# Mutating a minibinder against a bacterial GCN5-related N-acetyltransferase

The surface that this binder covers on its target, a bacterial GCN5-related N-acetyltransferase, takes in parts of helices, several strands and neighboring loops. It mixes charged and polar side chains with hydrophobic ones. The binder, 94 residues long, meets it with its first two helices and the loop between them.

Target sequence: MPLTWREATAADLPLLAEWNHQLIRDEGHRNAMTVPELIERMQGWLRAEYQAIVFCAAGEPVAYALYRHDDESLYLRQFFVRRDRRRLGLGRAAITALRHEIWPQETRLTLDVLCGNTAGIAFWHAVGYRDYCLTLEIPPA

Starting binder: MSELEEEIEDLLIIIERNVRQYRRLSRRPRISDKTRRIFSRQIEHYEETVEKLKEELRASGGEGSEELLRRAERLLEELRSLRRELFRRRRRRR

Predicted structure:
Amino acid sequence: MPLTWREATAADLPLLAEWNHQLIRDEGHRNAMTVPELIERMQGWLRAEYQAIVFCAAGEPVAYALYRHDDESLYLRQFFVRRDRRRLGLGRAAITALRHEIWPQETRLTLDVLCGNTAGIAFWHAVGYRDYCLTLEIPPA
Amino acid sequence: MSELEEEIEDLLIIIERNVRQYRRLSRRPRISDKTRRIFSRQIEHYEETVEKLKEELRASGGEGSEELLRRAERLLEELRSLRRELFRRRRRRR
């Protein structure tokens, strides 16, 4: 079944915030925000700098991408495939659609991934991203 | 303002911001024909969306509808202007 896509609207916010909450846990982020807080943040982002695409298969939402256009790059902040639809190639198909049908063709593509997220790093390498720089920290006392 | 009118206002805000972003992106000197086609499709979708929102506002008749209608009309003019600008620039690369 081919992927279709559309821009997210306010009606999608509960779904996207729930998926974002799962994404935070899947990837081990130190973010403790609740679903209602994530709804508010997502709404603010869509009113400002970000766009979100919802991907559908057989009429069912299966994935989303949240991104923004910077001056010289396009930054992908969030990308999530529904847990029960993984390992079916949907992630790669969604990135292919973004790169070839949704995003401008002449821009550098960037994202961040946690160092410990080995599965995520492998996925991003497979779809064409390569390492560019490292963010290092001294944790607070 | 009604729940419907709040939803429409939210969507107009989002489209307004996205239109400004597409205008900035379309003015870059190295924008490809494929990217111009991608932007053109999105602009056409926004025009269709805003026309539909205008119809919903006219049908509602609430006090907030007049202000939102004026906002929607301004946005439609911006969308049309951007589409014209996009086609004008394509012409020069023959």
């Amino acid at each position: 079944m081919p992927l279709t896509w559309r821009e997210a609207t306010a009606a999608d916010l509960p779904l996207l915030a729930e998926w974002n909450h799962q994404l935070i846990r899947d990837e081990g982020h130190r973010n403790a925000m609740t679903v209602p807080e994530l709804i508010e943040r997502m709404q603010g982002w869509l009113r400002a700098e970000y766009q979100a695409i919802v991907f559908c298969a057989a009429g069912e939402p299966v994935a989303y991408a949240l991104y923004r256009h910077d001056d010289e790059s396009l930054y992908l902040r969030q990308f999530f495939v529904r847990r029960d639809r993984r390992r079916l190639g949907l992630g790669r198909a969604a990135i292919t659609a973004l790169r070839h049908e949704i995003w401008p063709q002449e821009t550098r593509l960037t994202l961040d991934v946690l160092c410990g997220n080995t599965a995520g790093i492998a996925f991003w390498h497979a779809v064409g991203y390569r390492d560019y720089c490292l963010t290092l920290e001294i944790p607070p006392a | 303002m009604s729940e419907l009118e709040e939803e429409i206002e939210d969507l107009l805000i989002i489209i307004e911001r996205n239109v400004r972003q597409y205008r900035r992106l379309s003015r870059r000197p190295r924008i490809s024909d494929k990217t111009r086609r991608i932007f053109s499709r999105q602009i056409e979708h926004y025009e269709e969306t805003v026309e539909k929102l205008k119809e919903e506002l006219r049908a509602s008749g609430g006090e907030g509808s007049e202000e939102l209608l004026r906002r929607a009309e301004r946005l439609l003019e911006e969308l049309r202007s951007l589409r014209r600008e996009l086609f004008r620039r394509r012409r020069r690369r023959r």

All structures and outcomes here are computed rather than measured, with each design judged at its predicted interface. Every variant carries one mutation and is compared with the template, the best design up to that point.

## D to L at position 10

What happens when leucine replaces this aspartate in the binder's first helix? The variant ranks better and becomes the template. D10 forms a salt bridge with the target's R47, whereas L10 rests against the target's A10, Q43 and R47. Arginine and glutamine have hydrocarbon stems, and covering them is probably worth more than an exposed charge pair. The binder's R17 and N18 also gain hydrogen bonds, to the target's L46 backbone and E7 respectively.

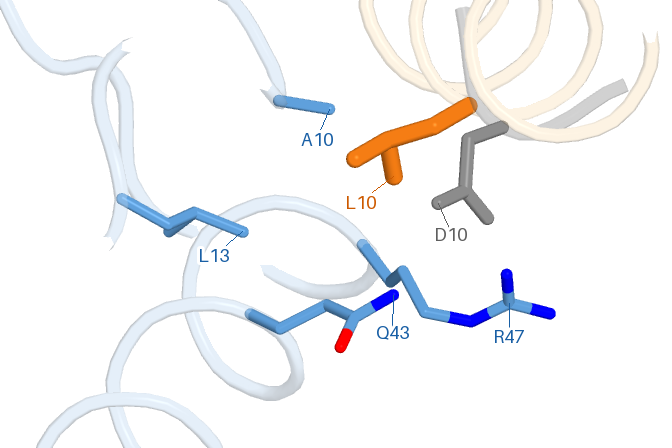
D to L at position 10, with the old side chain in gray, the new one in orange and the target's A10, L13, Q43 and R47 in blue. Here and below, any dashes link polar atoms that lie close in one sampled model; only those that persist from model to model count as bonds in the text.

## L to G at position 11

How does glycine fare at the next position? The ranking hardly moves, so the template stays. L11 only grazes the target's T9, and G11 makes no lasting contact. The leucine seems to add little to this interface.

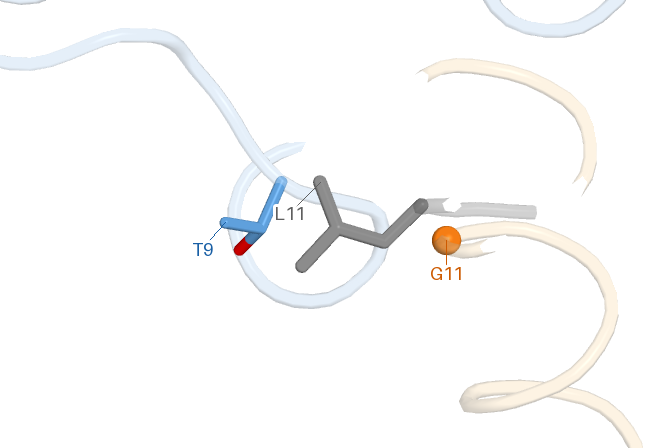
L to G at position 11, beside the target's T9.

## K to V at position 34

What does valine do in place of lysine early in the second helix? This variant ranks worse and is dropped. Both side chains lie against the target's Q105, so the contacts do not explain the difference. Lysine's reach, charge or greater preference for helices may matter.

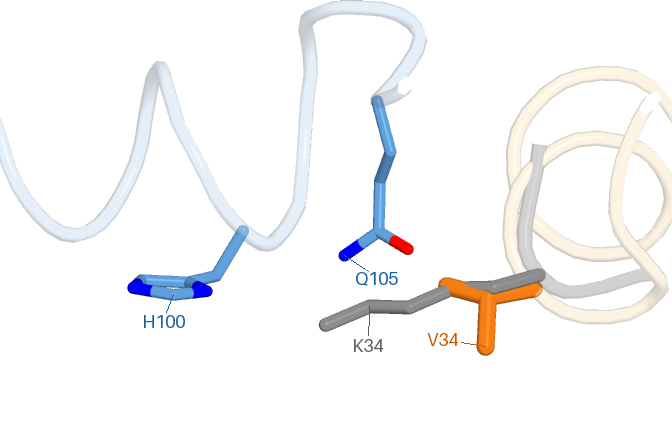
K to V at position 34, with the target's H100 and Q105.

## Q to F at position 42

How does an aromatic ring compare with glutamine farther along that helix? It ranks better, and F42 joins L10 in the template. Q42 only brushes the target's E7, while F42 settles against the target's W5, E7 and I102. A broad nonpolar ring plausibly suits the tryptophan and isoleucine, covering surface that glutamine leaves unused.

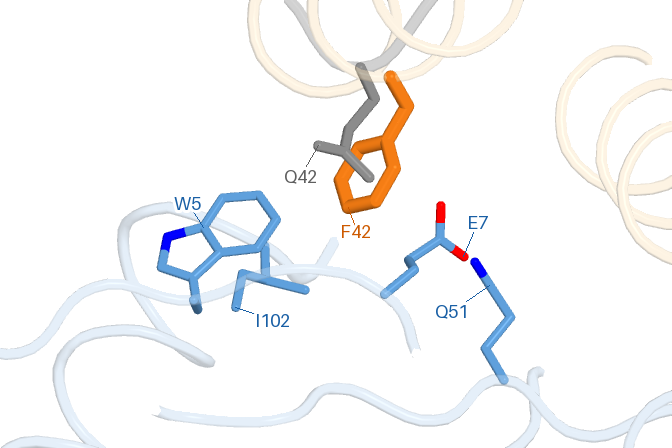
Q to F at position 42, among the target's W5, E7, Q51 and I102.

## T to N at position 35

What follows from exchanging this second-helix threonine for another polar residue? The variant ranks worse, leaving the template as it is. T35 sits against the target's P104 and hydrogen-bonds to its Q105 backbone and to E106. N35 keeps the proline contact and the backbone bond but misses E106, and the binder's S32 loses its bonds to that glutamate too. Threonine's hydroxyl seems particularly well placed for this loop.

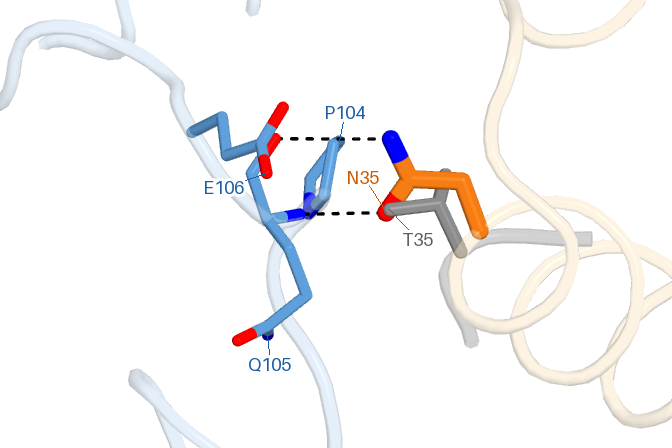
T to N at position 35, with the target's P104, Q105 and E106.

## T to K at position 35

What about lysine at the same position? It ranks far worse and is discarded. The prediction cannot place this variant reliably on the target, so there are no new contacts to compare. Lysine could in principle pair with the target's E106, but it is probably too long to reproduce threonine's close hydrogen bonding.

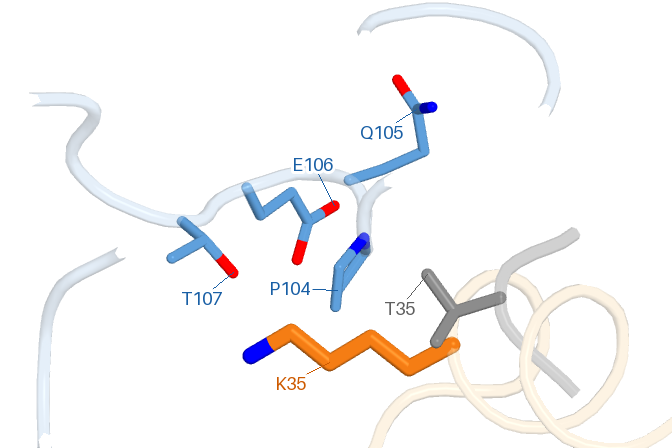
T to K at position 35, near the target's P104, Q105, E106 and T107.

## R to S at position 30

What is the effect of serine in place of this arginine in the binder's loop? The two designs rank about level, and R30 stays. Either residue only skims the target's E106, which suggests that the positive charge contributes little here.

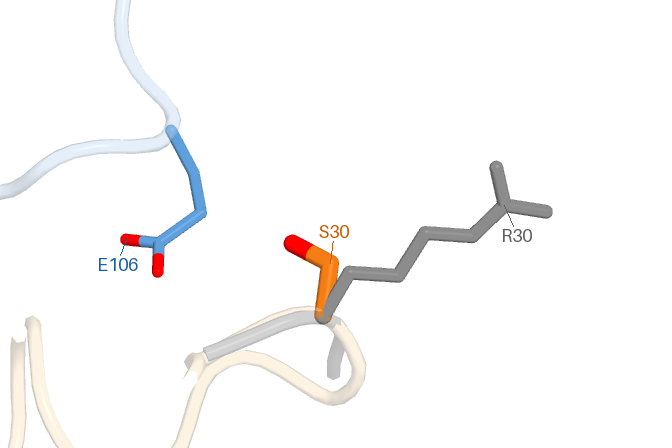
R to S at position 30, beside the target's E106.

## S to N at position 32

How does asparagine do at the end of the binder's loop? The ranking is essentially unchanged, and the template keeps serine. S32 hydrogen-bonds to the target's E106 through both backbone and side chain, while N32 makes only glancing contact with the target's Q105 and E106. The serine's bonds appear dispensable, so their loss alone is unlikely to explain the result with N35.

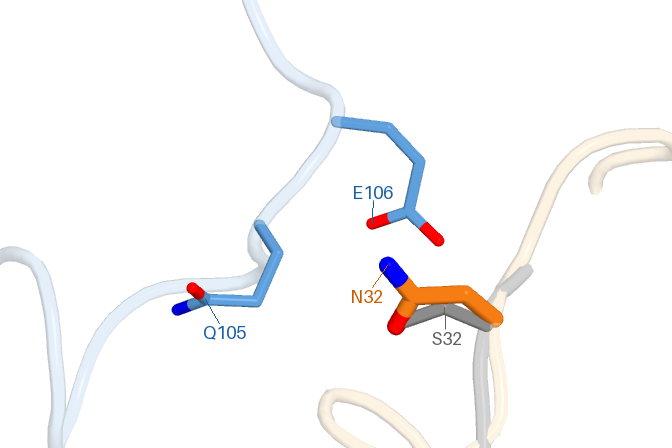
S to N at position 32, with the target's Q105 and E106.

## T to I at position 35

Where does isoleucine at this position leave the design? It ranks far worse and is set aside, with no dependable placement on the target. Isoleucine branches as threonine does, but it is bulkier and has no hydroxyl to offer the target's Q105 backbone or E106. Branching alone does not seem to be enough.

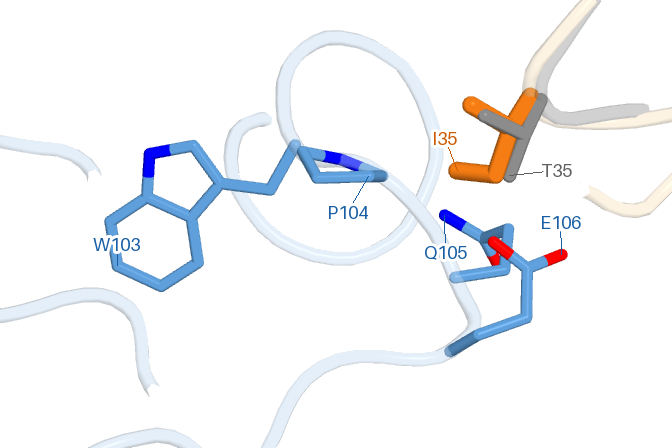
T to I at position 35, with the variant laid onto the earlier design's pose near the target's W103, P104, Q105 and E106.

## F to L at position 39

What changes when leucine replaces this ring in the second helix? The variant ranks about the same and is not adopted. F39 leans on the target's P104, and L39 has no persistent partner. The binder's L25, however, trades the target's H69 for P104, which may compensate by keeping the proline covered.

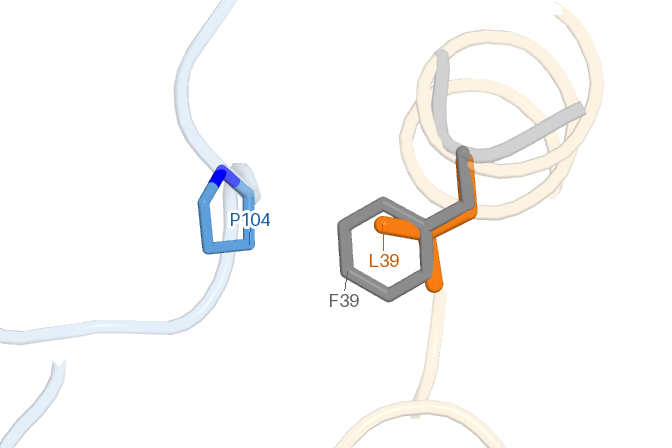
F to L at position 39, beside the target's P104.

## F to V at position 42

How does a smaller hydrophobic residue compare with the template's phenylalanine? Valine ranks far worse, so F42 remains. The ring's contacts with the target's W5, E7 and I102 disappear, and V42 finds no stable replacement. Taken with the glutamine comparison, this suggests that the site needs both reach and a broad nonpolar face.

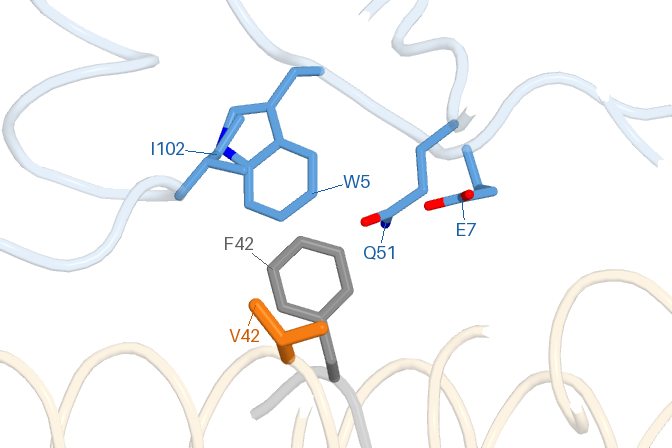
F to V at position 42, with the target's W5, E7, Q51 and I102.

## N to Y at position 18

What does tyrosine do in the middle of the first helix? The design ranks worse, and the template retains asparagine. N18 fits against the target's Q51, which Y18 scarcely reaches. The binder's Y22 also loses its hydrogen bond to Q51, and its I14 loses contact with the target's L46. New contacts, including a salt bridge from the binder's E9 to the target's R47, apparently do not make up for this. The ring may be too bulky for the local fit.

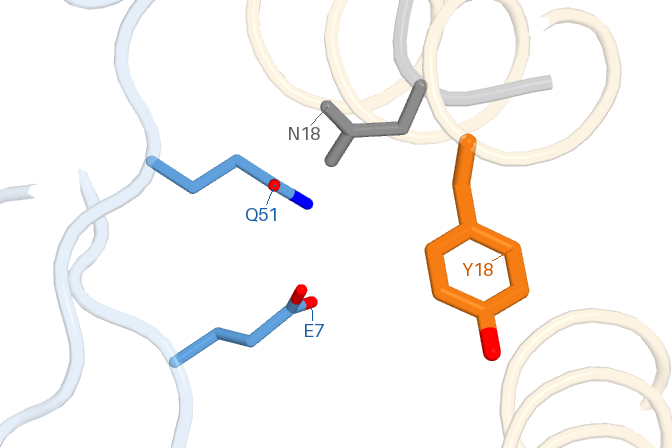
N to Y at position 18, with the target's E7 and Q51.

## K to E at position 34

What comes of reversing the charge here? The variant ranks worse and is not kept. In the current template, K34 lies along the target's H100 and Q105, while E34 only brushes Q105. Valine and glutamate are both shorter than lysine and lack its positive charge, so either property could matter beside a stretch of the target that includes E101 and E106.

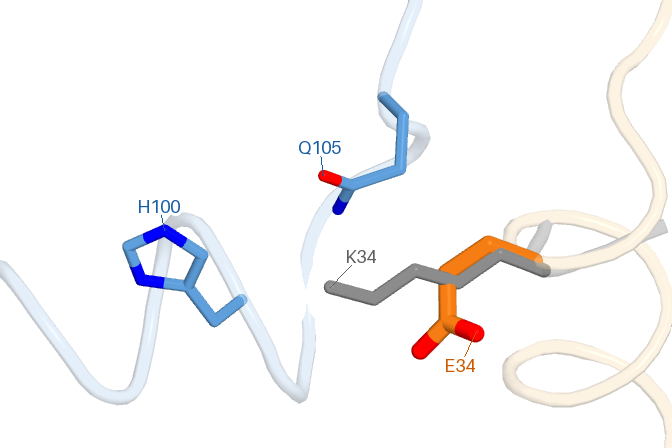
K to E at position 34, near the target's H100 and Q105.

## F to Y at position 39

How does the design respond to a hydroxyl on this ring? It ranks level with the template, which keeps F39. Tyrosine rests on the target's P104 as phenylalanine does. With leucine also tolerated, the position seems flexible about which sizeable, mostly nonpolar residue it holds.

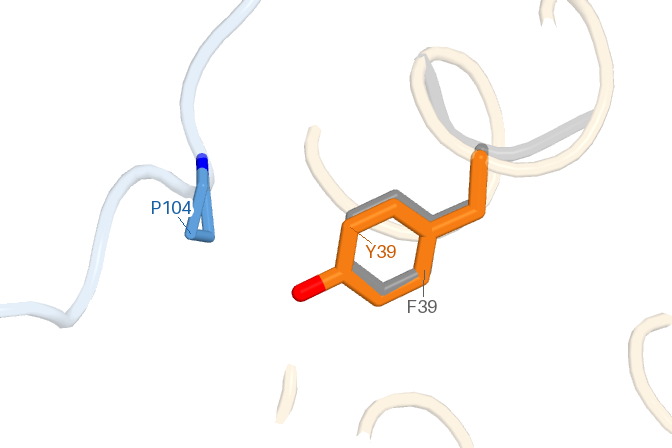
F to Y at position 39, next to the target's P104.

## R to K at position 28

How do the two basic residues compare in the binder's loop? They rank about equally, and arginine stays. R28 hydrogen-bonds to the backbone of the target's D70 and D71, while K28 bonds only to that of D71. The link to D70 appears to add little.

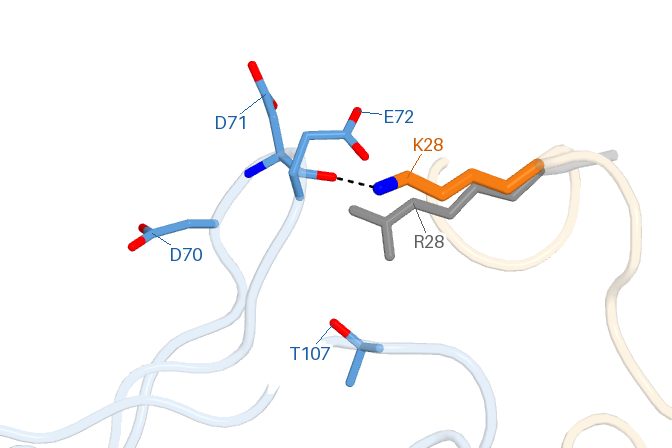
R to K at position 28, with the target's D70, D71, E72 and T107.

## R to K at position 17

What does the same exchange do in the first helix? This variant ranks better, and K17 enters the template alongside L10 and F42. R17 hydrogen-bonds to the backbone of the target's L46, A48 and Y50 and lies against A48 and E49. K17 keeps the bonds to L46 and Y50 and lies against the target's R47 and A48. The contacts alone do not explain the gain, though lysine's compact charged tip may fit better among the backbone carbonyls where this target helix ends.

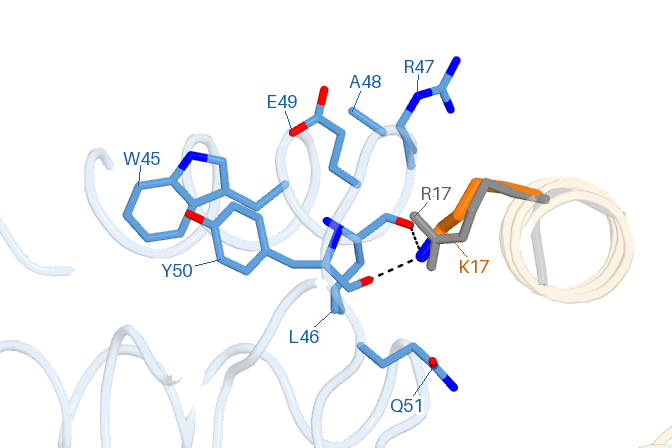
R to K at position 17, beside the target's stretch from W45 to Q51.

## E to M at position 51

What does methionine do in place of this second-helix glutamate? The ranking holds steady, and the mutation is not carried forward. Neither side chain makes lasting contact with the target, so the added hydrophobic surface presumably has nothing there to cover.

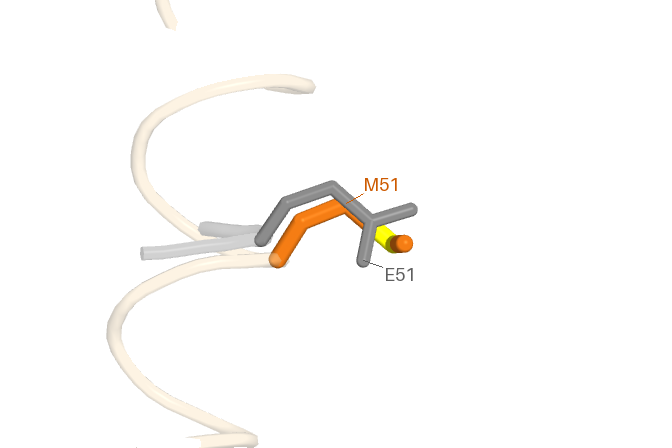
E to M at position 51, with no target residue close enough to be drawn.

## T to H at position 35

How does histidine fare in place of threonine? It ranks far worse, and T35 stays. Like asparagine, H35 touches the target's P104 and bonds to its Q105 backbone but misses E106. The binder's S32 also lets go of E106, and its I38 loses the target's E101. Every replacement tried here is larger than threonine and lacks its hydroxyl, so crowding and the missing bond could both contribute.

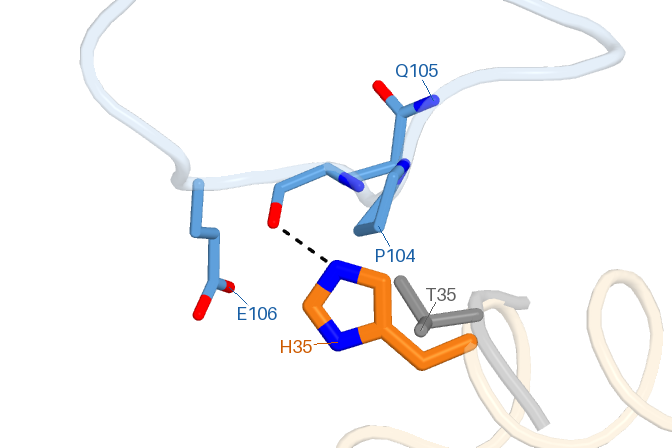
T to H at position 35, with the target's P104, Q105 and E106.

## What this target wants from a binder

The best design combines D to L at position 10, Q to F at position 42 and R to K at position 17. It ranks far better than the starting binder, and its interface is predicted with confidence.

Final binder: MSELEEEIELLLIIIEKNVRQYRRLSRRPRISDKTRRIFSRFIEHYEETVEKLKEELRASGGEGSEELLRRAERLLEELRSLRRELFRRRRRRR

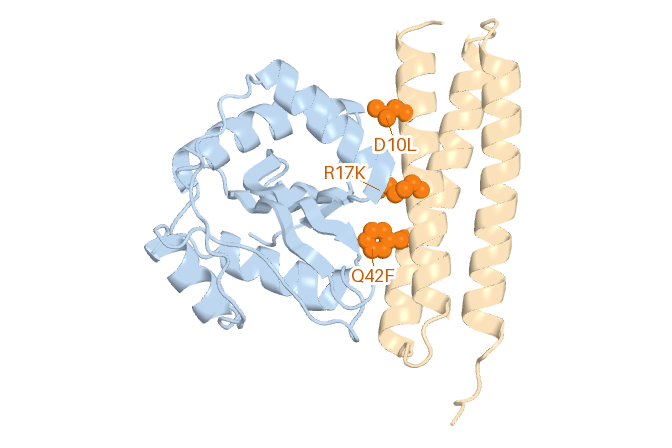
The final complex, with the target in pale blue, the binder in pale orange and the side chains that differ from the start as orange spheres.

Along the binder's first helix, the predictions favor a nonpolar leucine at position 10 against the target's Q43 and R47, flanked by the binder's I13 and I14, which were not varied. They favor lysine at position 17 for the backbone of the target's L46 and Y50, and a compact asparagine over tyrosine at position 18, beside the target's E7 and Q51.

Along the second helix, they favor a large aromatic ring at position 42 to cover the target's W5 and I102. Position 35 does best with threonine, whose small polar side chain suits the target's loop from P104 to E106, and position 34 with a long, positive lysine near the target's Q105.

Binder positions 11, 28, 30, 32, 39 and 51 tolerate the mutations tried, even where a contact is lost. The predictions argue against valine or glutamate at position 34, a bulky ring at position 18 and, most strongly, enlarging T35 or shrinking F42.